The target was a DUF7508 domain-containing protein from Chloroflexota: MPLRKPWTVWDDSVSSKSIPGAMGVYELADEHQQLLYIGKAGGRSPFGIRGELFRHFSTSERLAAENWTHPRMGEDLPAIAGRARYFRYEVNHQYYSRWIELLTRHNEDYGTLPPANLQDPEQPPRLGRYHWKSEGL

The starting binder was a nanobody: DVQLQASGGGSVQAGGSLRLSCVASQNIFSVSVSGWYRQVPGSQRERVALILFDYGKYAGSVEGRFTISRDNAKNSIYLQMNNLKPEDSAVYYCRARQGNDYWGQGTQVTVSS

Backbone model:
Amino acid sequence: MPLRKPWTVWDDSVSSKSIPGAMGVYELADEHQQLLYIGKAGGRSPFGIRGELFRHFSTSERLAAENWTHPRMGEDLPAIAGRARYFRYEVNHQYYSRWIELLTRHNEDYGTLPPANLQDPEQPPRLGRYHWKSEGL
Amino acid sequence: DVQLQASGGGSVQAGGSLRLSCVASQNIFSVSVSGWYRQVPGSQRERVALILFDYGKYAGSVEGRFTISRDNAKNSIYLQMNNLKPEDSAVYYCRARQGNDYWGQGTQVTVSS
């Protein structure tokens, strides 16, 4: 099941309180609403989905005003940096399996992962096995 | 164009083990959703296991008995099949999807009771 949320443009009206600090998944798109990246926010993501989205879109100066720091602040993948204009997200405590599901579906539908996911060096945990019925893929 | 070659099939008694290998002619498994499917004559191919990065997903009928893995240095994915049952008998095909669908030629697994 893909994300069924409308795209939201990132602009100065986006406040930290409008985005939940919860676990989940998110997507980034370019100015034409073409998918660039499918991301996750879990136990190692300070402030959850909020922290991940702010690190992609905001300068370190704005996040300092929010009184927190993200480990990857100021660094982003070439396919995201300067290109991301839209975002959407889903709060989901089973964020890791949901993230894999979204990536797998994208690969089935489009024949490849999103461009920034092809650049992402992040590796899944070795114990990320998920039970799944035949025909359910 | 990518070519996949499957191997490691054979005949075993129920409760036995086999390890299937799928070798690609170029680096494809690090950037694709890949996996193993199986087919019994007269039926459609069914998904057995998928791998994305190092995360494996399994059909319910093989969960806990089969393990999918990847070795990027050898351009290979593997399927370790333990505690085999007669209903696991099939031709096993590897697949990688990157632009096109690439399929191995198949390797026969036969499990006798």
């Amino acid at each position: 099941m893909p994300l069924r949320k409308p795209w939201t443009v990132w602009d100065d009206s986006v406040s930290s309180k409008s985005i939940p600090g919860a676990m989940g998944v998110y997507e980034l798109a370019d100015e034409h609403q073409q998918l660039l990246y499918i991301g996750k926010a879990g136990g190692r993501s300070p402030f959850g989905i909020r922290g991940e989205l702010f690190r992609h879109f905001s300068t370190s100066e704005r996040l300092a005003a929010e009184n927190w720091t993200h480990p990857r602040m100021g660094e982003d993948l070439p396919a995201i940096a300067g290109r991301a204009r839209y975002f959407r997200y889903e709060v989901n405590h089973q964020y890791y399996s949901r993230w894999i599901e979204l990536l797998t579906r994208h690969n089935e539908d489009y024949g490849t992962l999103p461009p920034a996911n092809l650049q992402d060096p992040e590796q899944p945990p070795r114990l990320g096995r998920y039970h799944w019925k035949s025909e359910g893929l | 164009d990518v070519q996949l070659q499957a191997s490691g099939g054979g005949s075993v008694q129920a409760g036995g083990s086999l390890r299937l290998s799928c070798v690609a002619s170029q680096n494809i498994f690090s950037v694709s959703v890949s996996g193993w499917y199986r087919q019994v004559p007269g039926s459609q191919r069914e998904r057995v296991a998928l791998i994305l990065f190092d995360y494996g997903k399994y059909a319910g009928s093989v969960e806990g008995r089969f393990t999918i893995s990847r070795d990027n240095a050898k351009n290979s994915i593997y399927l370790q099949m333990n505690n085999l049952k007669p209903e696991d008998s099939a031709v096993y095909y590897c697949r990688a999807r990157q632009g096109n669908d690439y399929w191995g030629q198949g390797t026969q697994v036969t499990v006798s009771s």

The site combined a helical surface of the target, including Y96, W99, I100, L103, T104, N107 and E108, with a stretch around Y130 and W132. The binder's CDR2 laid L52, F53 and Y55 against the hydrophobic part, while L50 and K57 met the target's W132. From CDR1, V33 rested on the helix, and from CDR3, R95 and R97 engaged its polar end. Residues are numbered sequentially along each chain, not by an antibody scheme. The structures and the effects of every mutation were inferred by computation, not measured.

The first mutant combined V33N in CDR1 with R97N and Q98E in CDR3, and recognition of the target was predicted to deteriorate sharply. The binder's V33 had packed on the target's T104 and N107, and R97 had hydrogen-bonded to the backbone of N107 and E108, while Q98 only grazed the surface. No reliable pose emerged. Losing a positive charge and adding a negative one near the target's E108 may have hurt, but the three changes could not be separated.

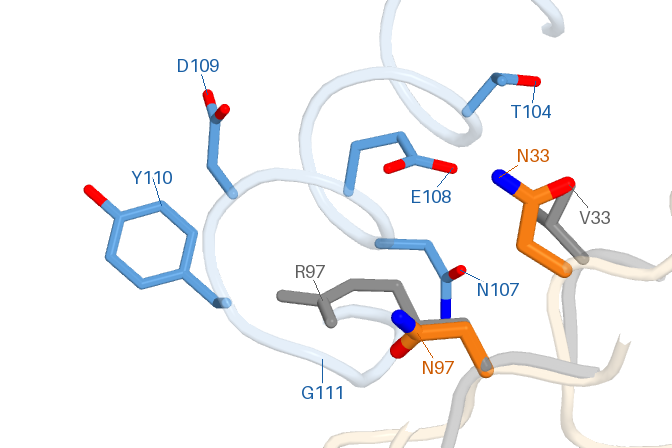
R97N and V33N are overlaid on the earlier pose near T104, N107 and E108, with old side chains gray, new ones orange and target residues blue. Here and below, any dashes link polar atoms that lie close in one sampled model; a bond that most other predictions lack is treated as absent in the text.

With V33A and the CDR2 mutation G56T, predicted affinity fell steeply. The complex could not be placed with confidence. Alanine offered less surface to the target's T104 and N107, and threonine added a branched side chain where glycine had just brushed its Y130. Either could have been responsible.

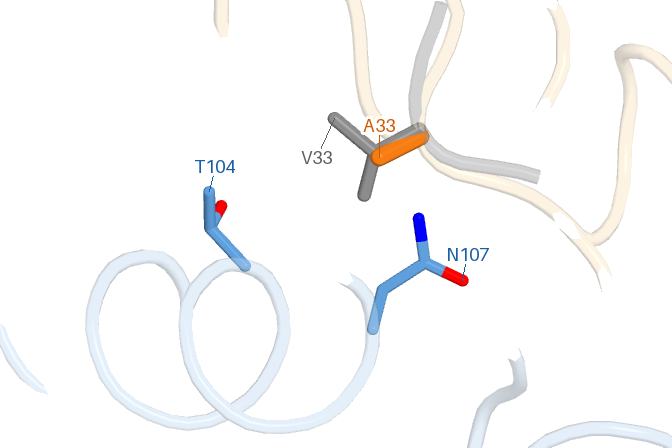
V33A is shown beside the target's T104 and N107.

R97Y alone was expected to lower affinity greatly. It too left no dependable pose. Arginine's long, positive side chain suited the backbone carbonyls of the target's N107 and E108, and a rigid, neutral ring probably could not reproduce those hydrogen bonds.

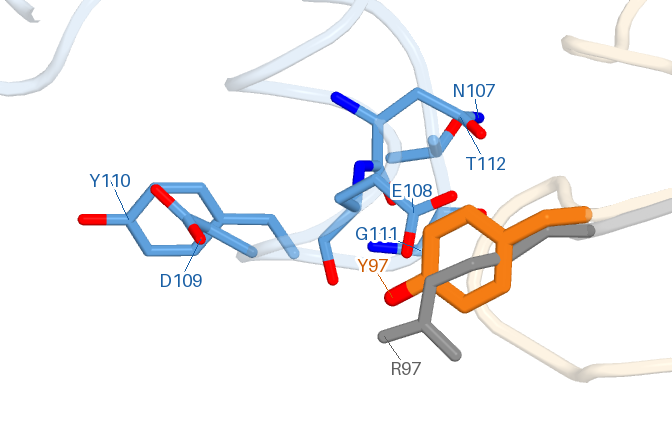
R97Y is overlaid on the earlier pose near the target's N107, E108 and G111.

When Y55F and Y58T were made in CDR2, predicted recognition continued about unaltered, and the starting design remained the running best. The pose shifted. F55 kept the packing on the target's Y96 and I100 but lost P124, and T58 lacked the backbone hydrogen bond that Y58 had made to W132. The hydroxyl at binder position 55 therefore seemed dispensable.

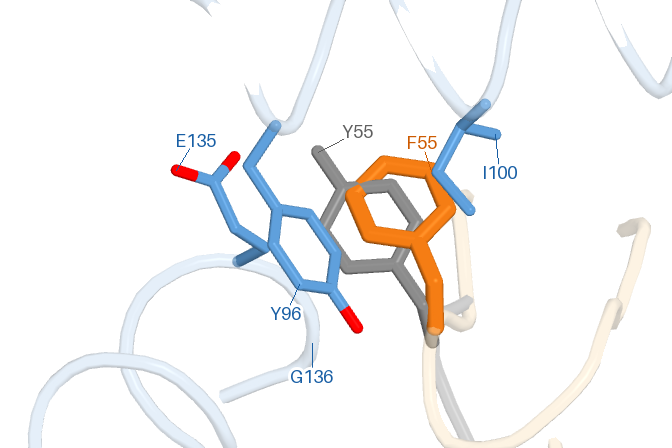
Y55F is shown near the target's Y96 and I100, with the old binder laid onto the new pose.

With D54R, Y55F and K57Q, all in CDR2, predicted affinity rose, and this mutant became the running best. R54 packed on the target's P124, which aspartate had scarcely reached, and F55 lay on Y96 and I100. Q57 gave up lysine's packing on Y130 and W132 to rest on I100 and hydrogen-bond to T104, a sensible role for a neutral amide beside a hydrophobic patch. The binder's V33 also gained a backbone hydrogen bond to the target's N107, while R97 lost its packing there. No single mutation could be given the credit.

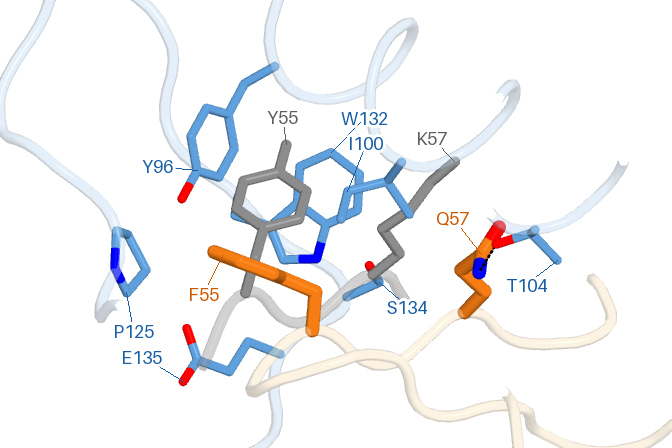
Y55F and K57Q are shown among the target's Y96, I100, T104 and W132.

Adding V33T, L52Y and F53H to that design was expected to weaken binding severely. The binder's L52 had packed on the target's I100, L103 and L113, and F53 on W99, L103 and L113. All three replacements brought polar groups into formerly nonpolar contacts, and tyrosine added bulk, which may explain why no convincing pose was found.

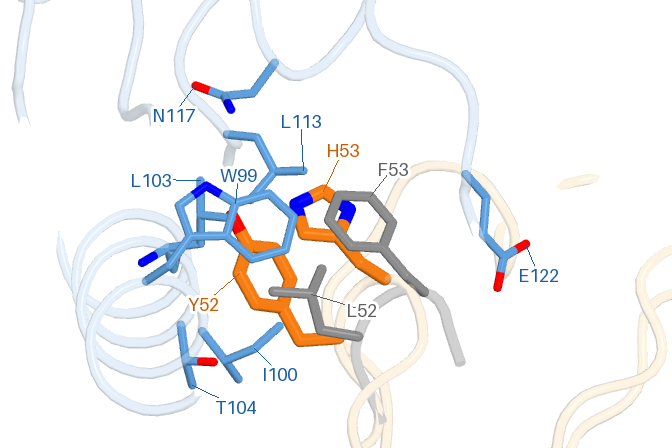
L52Y and F53H are overlaid on the earlier pose near the target's W99, I100, L103 and L113.

When F55Y, Y58F and the CDR3 mutation R95F were made, predicted recognition deteriorated badly. The pose was unresolved. Tyrosine at binder position 55 had been accommodated at the start, and Y58 had no stable contact in the running best. Suspicion thus fell on R95F, which removed a salt bridge to the target's E108, though it was not tested alone.

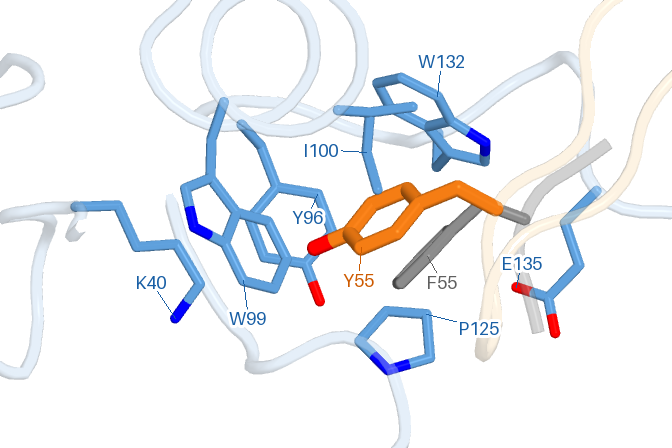
F55Y is overlaid on the earlier pose near the target's Y96, W99 and I100.

With V33I, R54L and R97K, predicted affinity dropped far below the running best. No trustworthy complex was obtained. Isoleucine might have crowded the target's T104 and N107, and leucine replaced the arginine lying on P124. Lysine kept the charge at binder position 97, but lacks the forked guanidinium that can serve neighbouring carbonyls together.

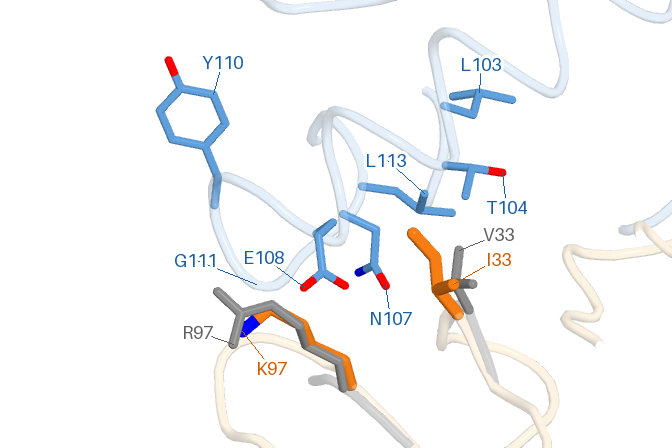
R97K and V33I are overlaid on the earlier pose near the target's T104, N107 and E108.

F53L, R54N and F55Y together were expected to lower affinity. L53 held none of phenylalanine's contacts with the target's W99, L103 and L113, and N54 merely skimmed R126 and L127. Y55 still packed on Y96 and I100 and added Y130, and the binder's framework T67 gained a hydrogen bond to the target's R129. These gains apparently did not make up for the lost packing.

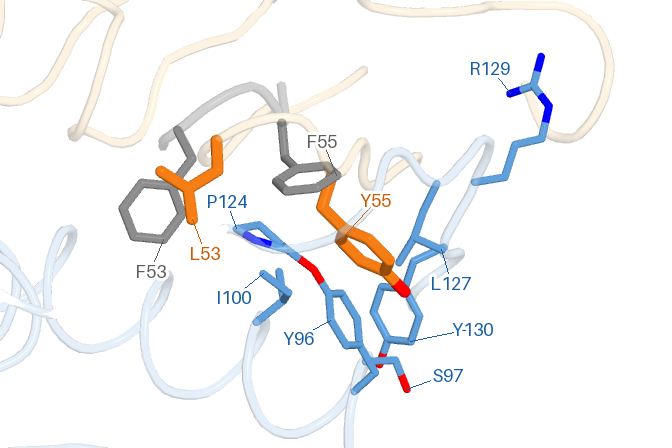
F55Y and F53L are shown with the target's Y96, I100, P124 and Y130.

When V33S, R54S and Q98R were made, recognition was predicted to worsen. The binder adopted a different pose, in which S33 and R98 both packed on and hydrogen-bonded to the target's Y110, and S54 had no consistent partner. Position 33 had left the target's T104 and N107, so the new bonds came at the cost of established contacts.

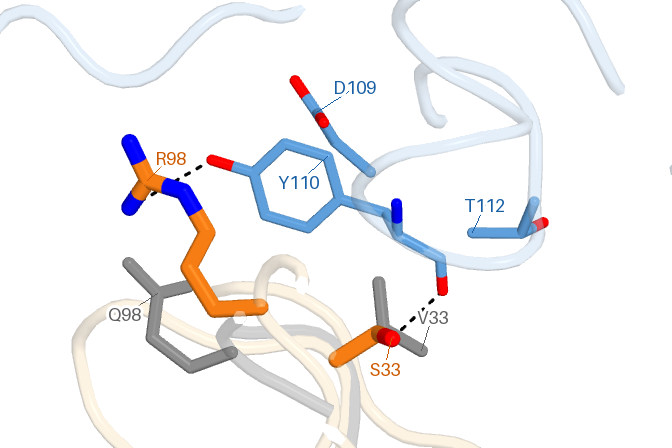
V33S and Q98R are shown near the target's D109, Y110 and T112, with the old binder laid onto the new pose.

With L52S, F53Y and G56D, predicted affinity fell a long way. There was no credible pose to inspect. Serine removed most of the side chain that had covered the target's I100, L103 and L113, tyrosine added a hydroxyl to the ring on W99, and aspartate put a charge where there had been no side chain. The result could not apportion blame.

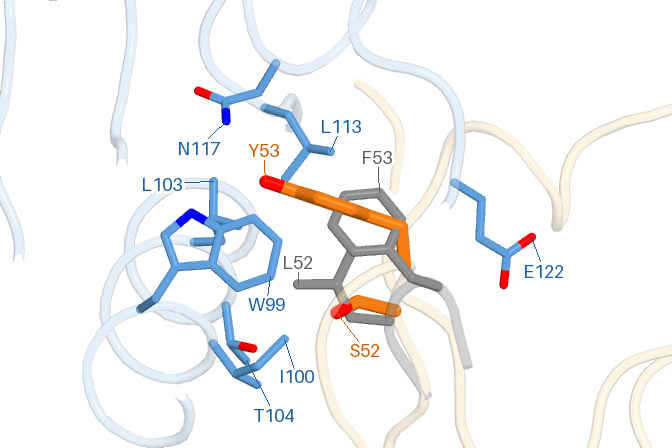
F53Y and L52S are overlaid on the earlier pose near the target's W99, I100, L103 and L113.

L52H, G56S and R97F were likewise expected to reduce affinity greatly. The binder found no settled position. Histidine made the contact with the target's I100, L103 and L113 more polar, serine restricted a flexible glycine, and phenylalanine could offer no side-chain hydrogen bonds to N107 and E108, echoing the earlier tyrosine at binder position 97.

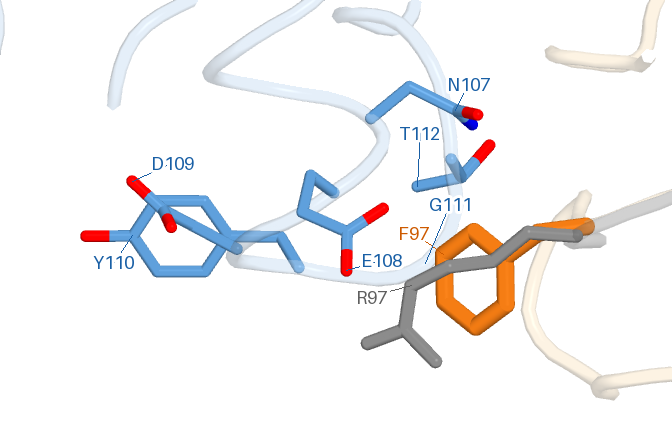
R97F is overlaid on the earlier pose near the target's N107, E108 and G111.

When G56D was made alone, predicted recognition deteriorated drastically. No firm pose remained, yet the binder's G56 had made no steady contact in the running best, so lost contacts did not explain the result. CDR2 may have needed a backbone conformation that favors glycine, or there may have been no room for a charged side chain.

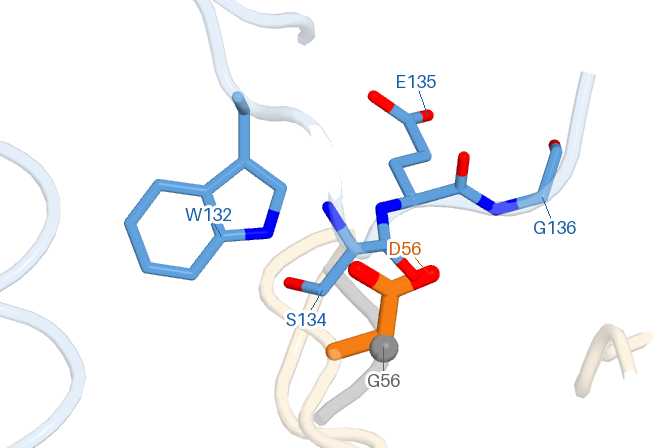
G56D is overlaid on the earlier pose near the target's W132, S134 and E135.

With F53H alone, predicted affinity fell heavily. The complex again could not be modelled reliably. Histidine is aromatic, but smaller and more polar than phenylalanine, and it was presumably a poor partner for the target's W99, L103 and L113.

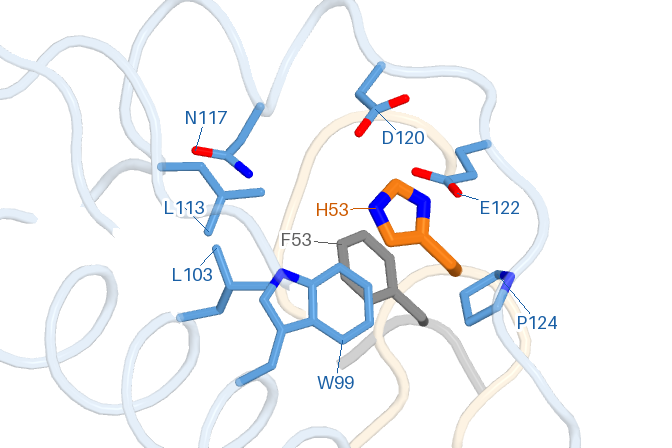
F53H is shown with the target's W99, L103 and L113.

F53Y alone was expected to raise affinity, and it was carried into the running best. The ring stayed on the target's W99 and L113 and, although L103 dropped out in this model, added packing on D120 and P121 and a hydrogen bond to the backbone of N117. Tyrosine seemed to keep the hydrophobic surface while placing a polar tip at the patch's edge. This also suggested that L52S and G56D accounted for the earlier triple mutant's loss.

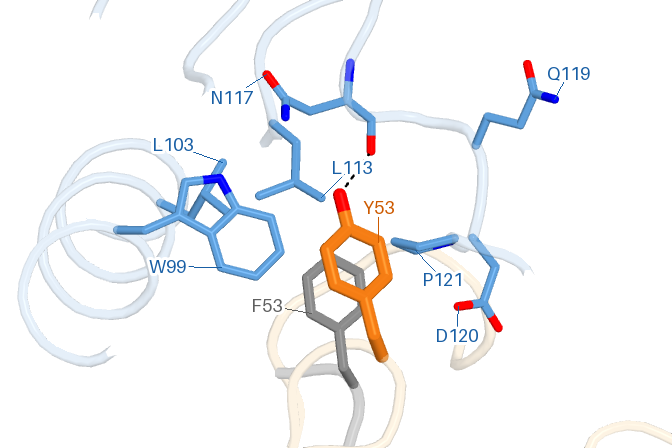
F53Y is shown with the target's W99, L113, N117, D120 and P121.

When V33A and Q98Y were added, recognition was predicted to deteriorate greatly. A33 kept valine's contacts with the target's T104 and N107, and Y98, like glutamine, hardly met the surface. The binder's G56 and Y58 gained backbone hydrogen bonds to the target's G128, Y130 and W132, but Y53 lost its packing on L113, D120 and P121. That loss may have mattered, although the contacts at the mutated positions did not explain so large a drop.

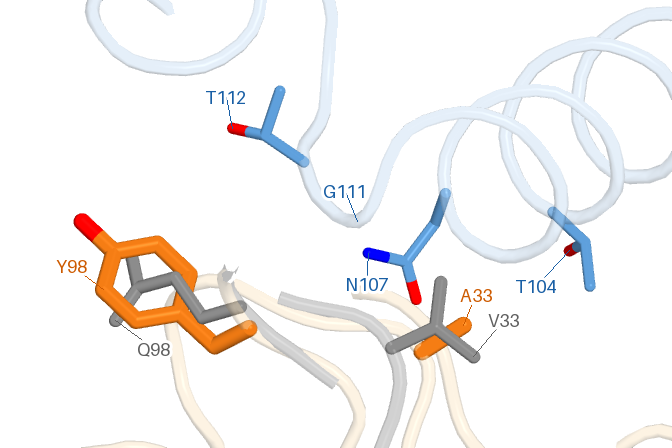
V33A and Q98Y are shown near the target's T104, N107, G111 and T112.

With V31T in CDR1 and F55V, predicted affinity rose, and both mutations were kept. T31 only brushed the target's L118, on which valine had packed. V55 retained Y96 and I100 and exchanged W99 and P125 for G128 and Y130, while the binder's R54 took over from its R70 in a salt bridge with the target's D120. The smaller side chain may have let CDR2 settle against the target's strand, but neither mutation was isolated.

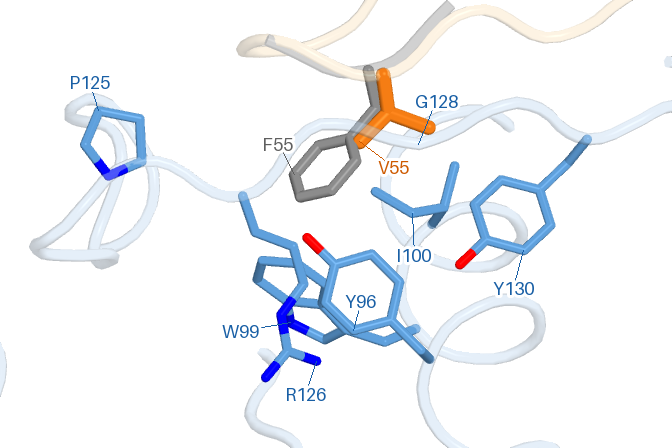
F55V is shown with the target's Y96, I100, G128 and Y130.

Y53G and Q57N were expected to lower affinity sharply. No well-defined pose survived. Glycine removed the entire ring, with its packing around the target's W99 and its hydrogen bond to N117. Asparagine, one carbon shorter than glutamine, may also have fallen short of the target's T104.

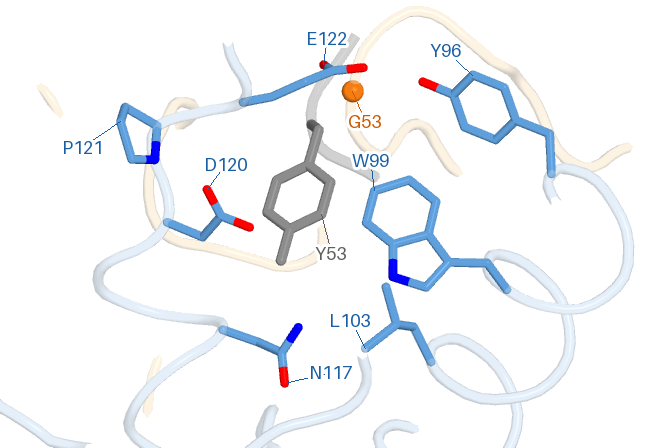
Y53G is shown with the target's W99, L103, N117, D120 and P121.

The best design overall carried V31T, F53Y, D54R, Y55V and K57Q relative to the start. It was predicted to bind far better than the starting nanobody, though its modelled interface was only moderately confident.

Its sequence was: DVQLQASGGGSVQAGGSLRLSCVASQNIFSTSVSGWYRQVPGSQRERVALILYRVGQYAGSVEGRFTISRDNAKNSIYLQMNNLKPEDSAVYYCRARQGNDYWGQGTQVTVSS

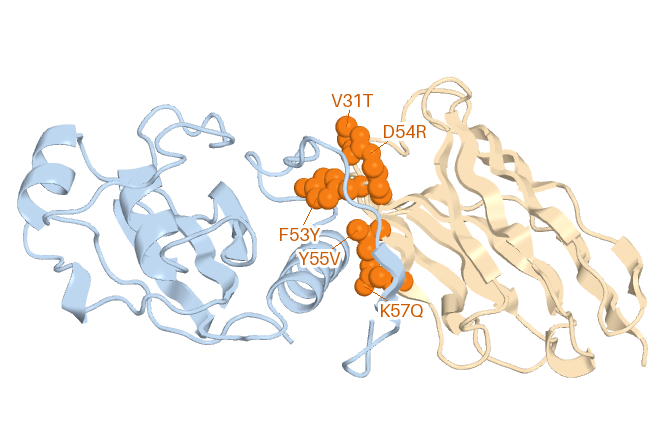
The whole final complex is shown with the target pale blue, the binder pale orange and the side chains that differ from the start as orange spheres.

The predictions favored a binder that covered the target's hydrophobic patch with CDR2 and secured its edges with polar contacts. At the center, that meant leucine at binder position 52, on the target's I100, L103 and L113, and a large aromatic at 53, best a tyrosine that also reached the backbone of N117. Position 55 packed on the target's Y96 and I100 but did not need a ring. Around these, the binder's R54 paired with the target's D120, Q57 hydrogen-bonded to T104, and V33 rested on T104 and N107.

On one flank, the favored design kept arginines at binder positions 95 and 97, for the target's E108 and the nearby backbone. On the other, the binder's G56 and Y58 paired through their backbones with the target's G128, Y130 and W132, supported by R47 and L50 on W132 and a salt bridge from E63 to R129.

The clearest changes to avoid, each predicted to be damaging alone, were histidine at 53, aspartate at 56 and tyrosine at 97. Every other mutant that replaced the binder's V33, L52, G56, R95 or R97 also fared worse, but always with accompanying mutations, so the case for keeping V33, L52 and R95 was less direct.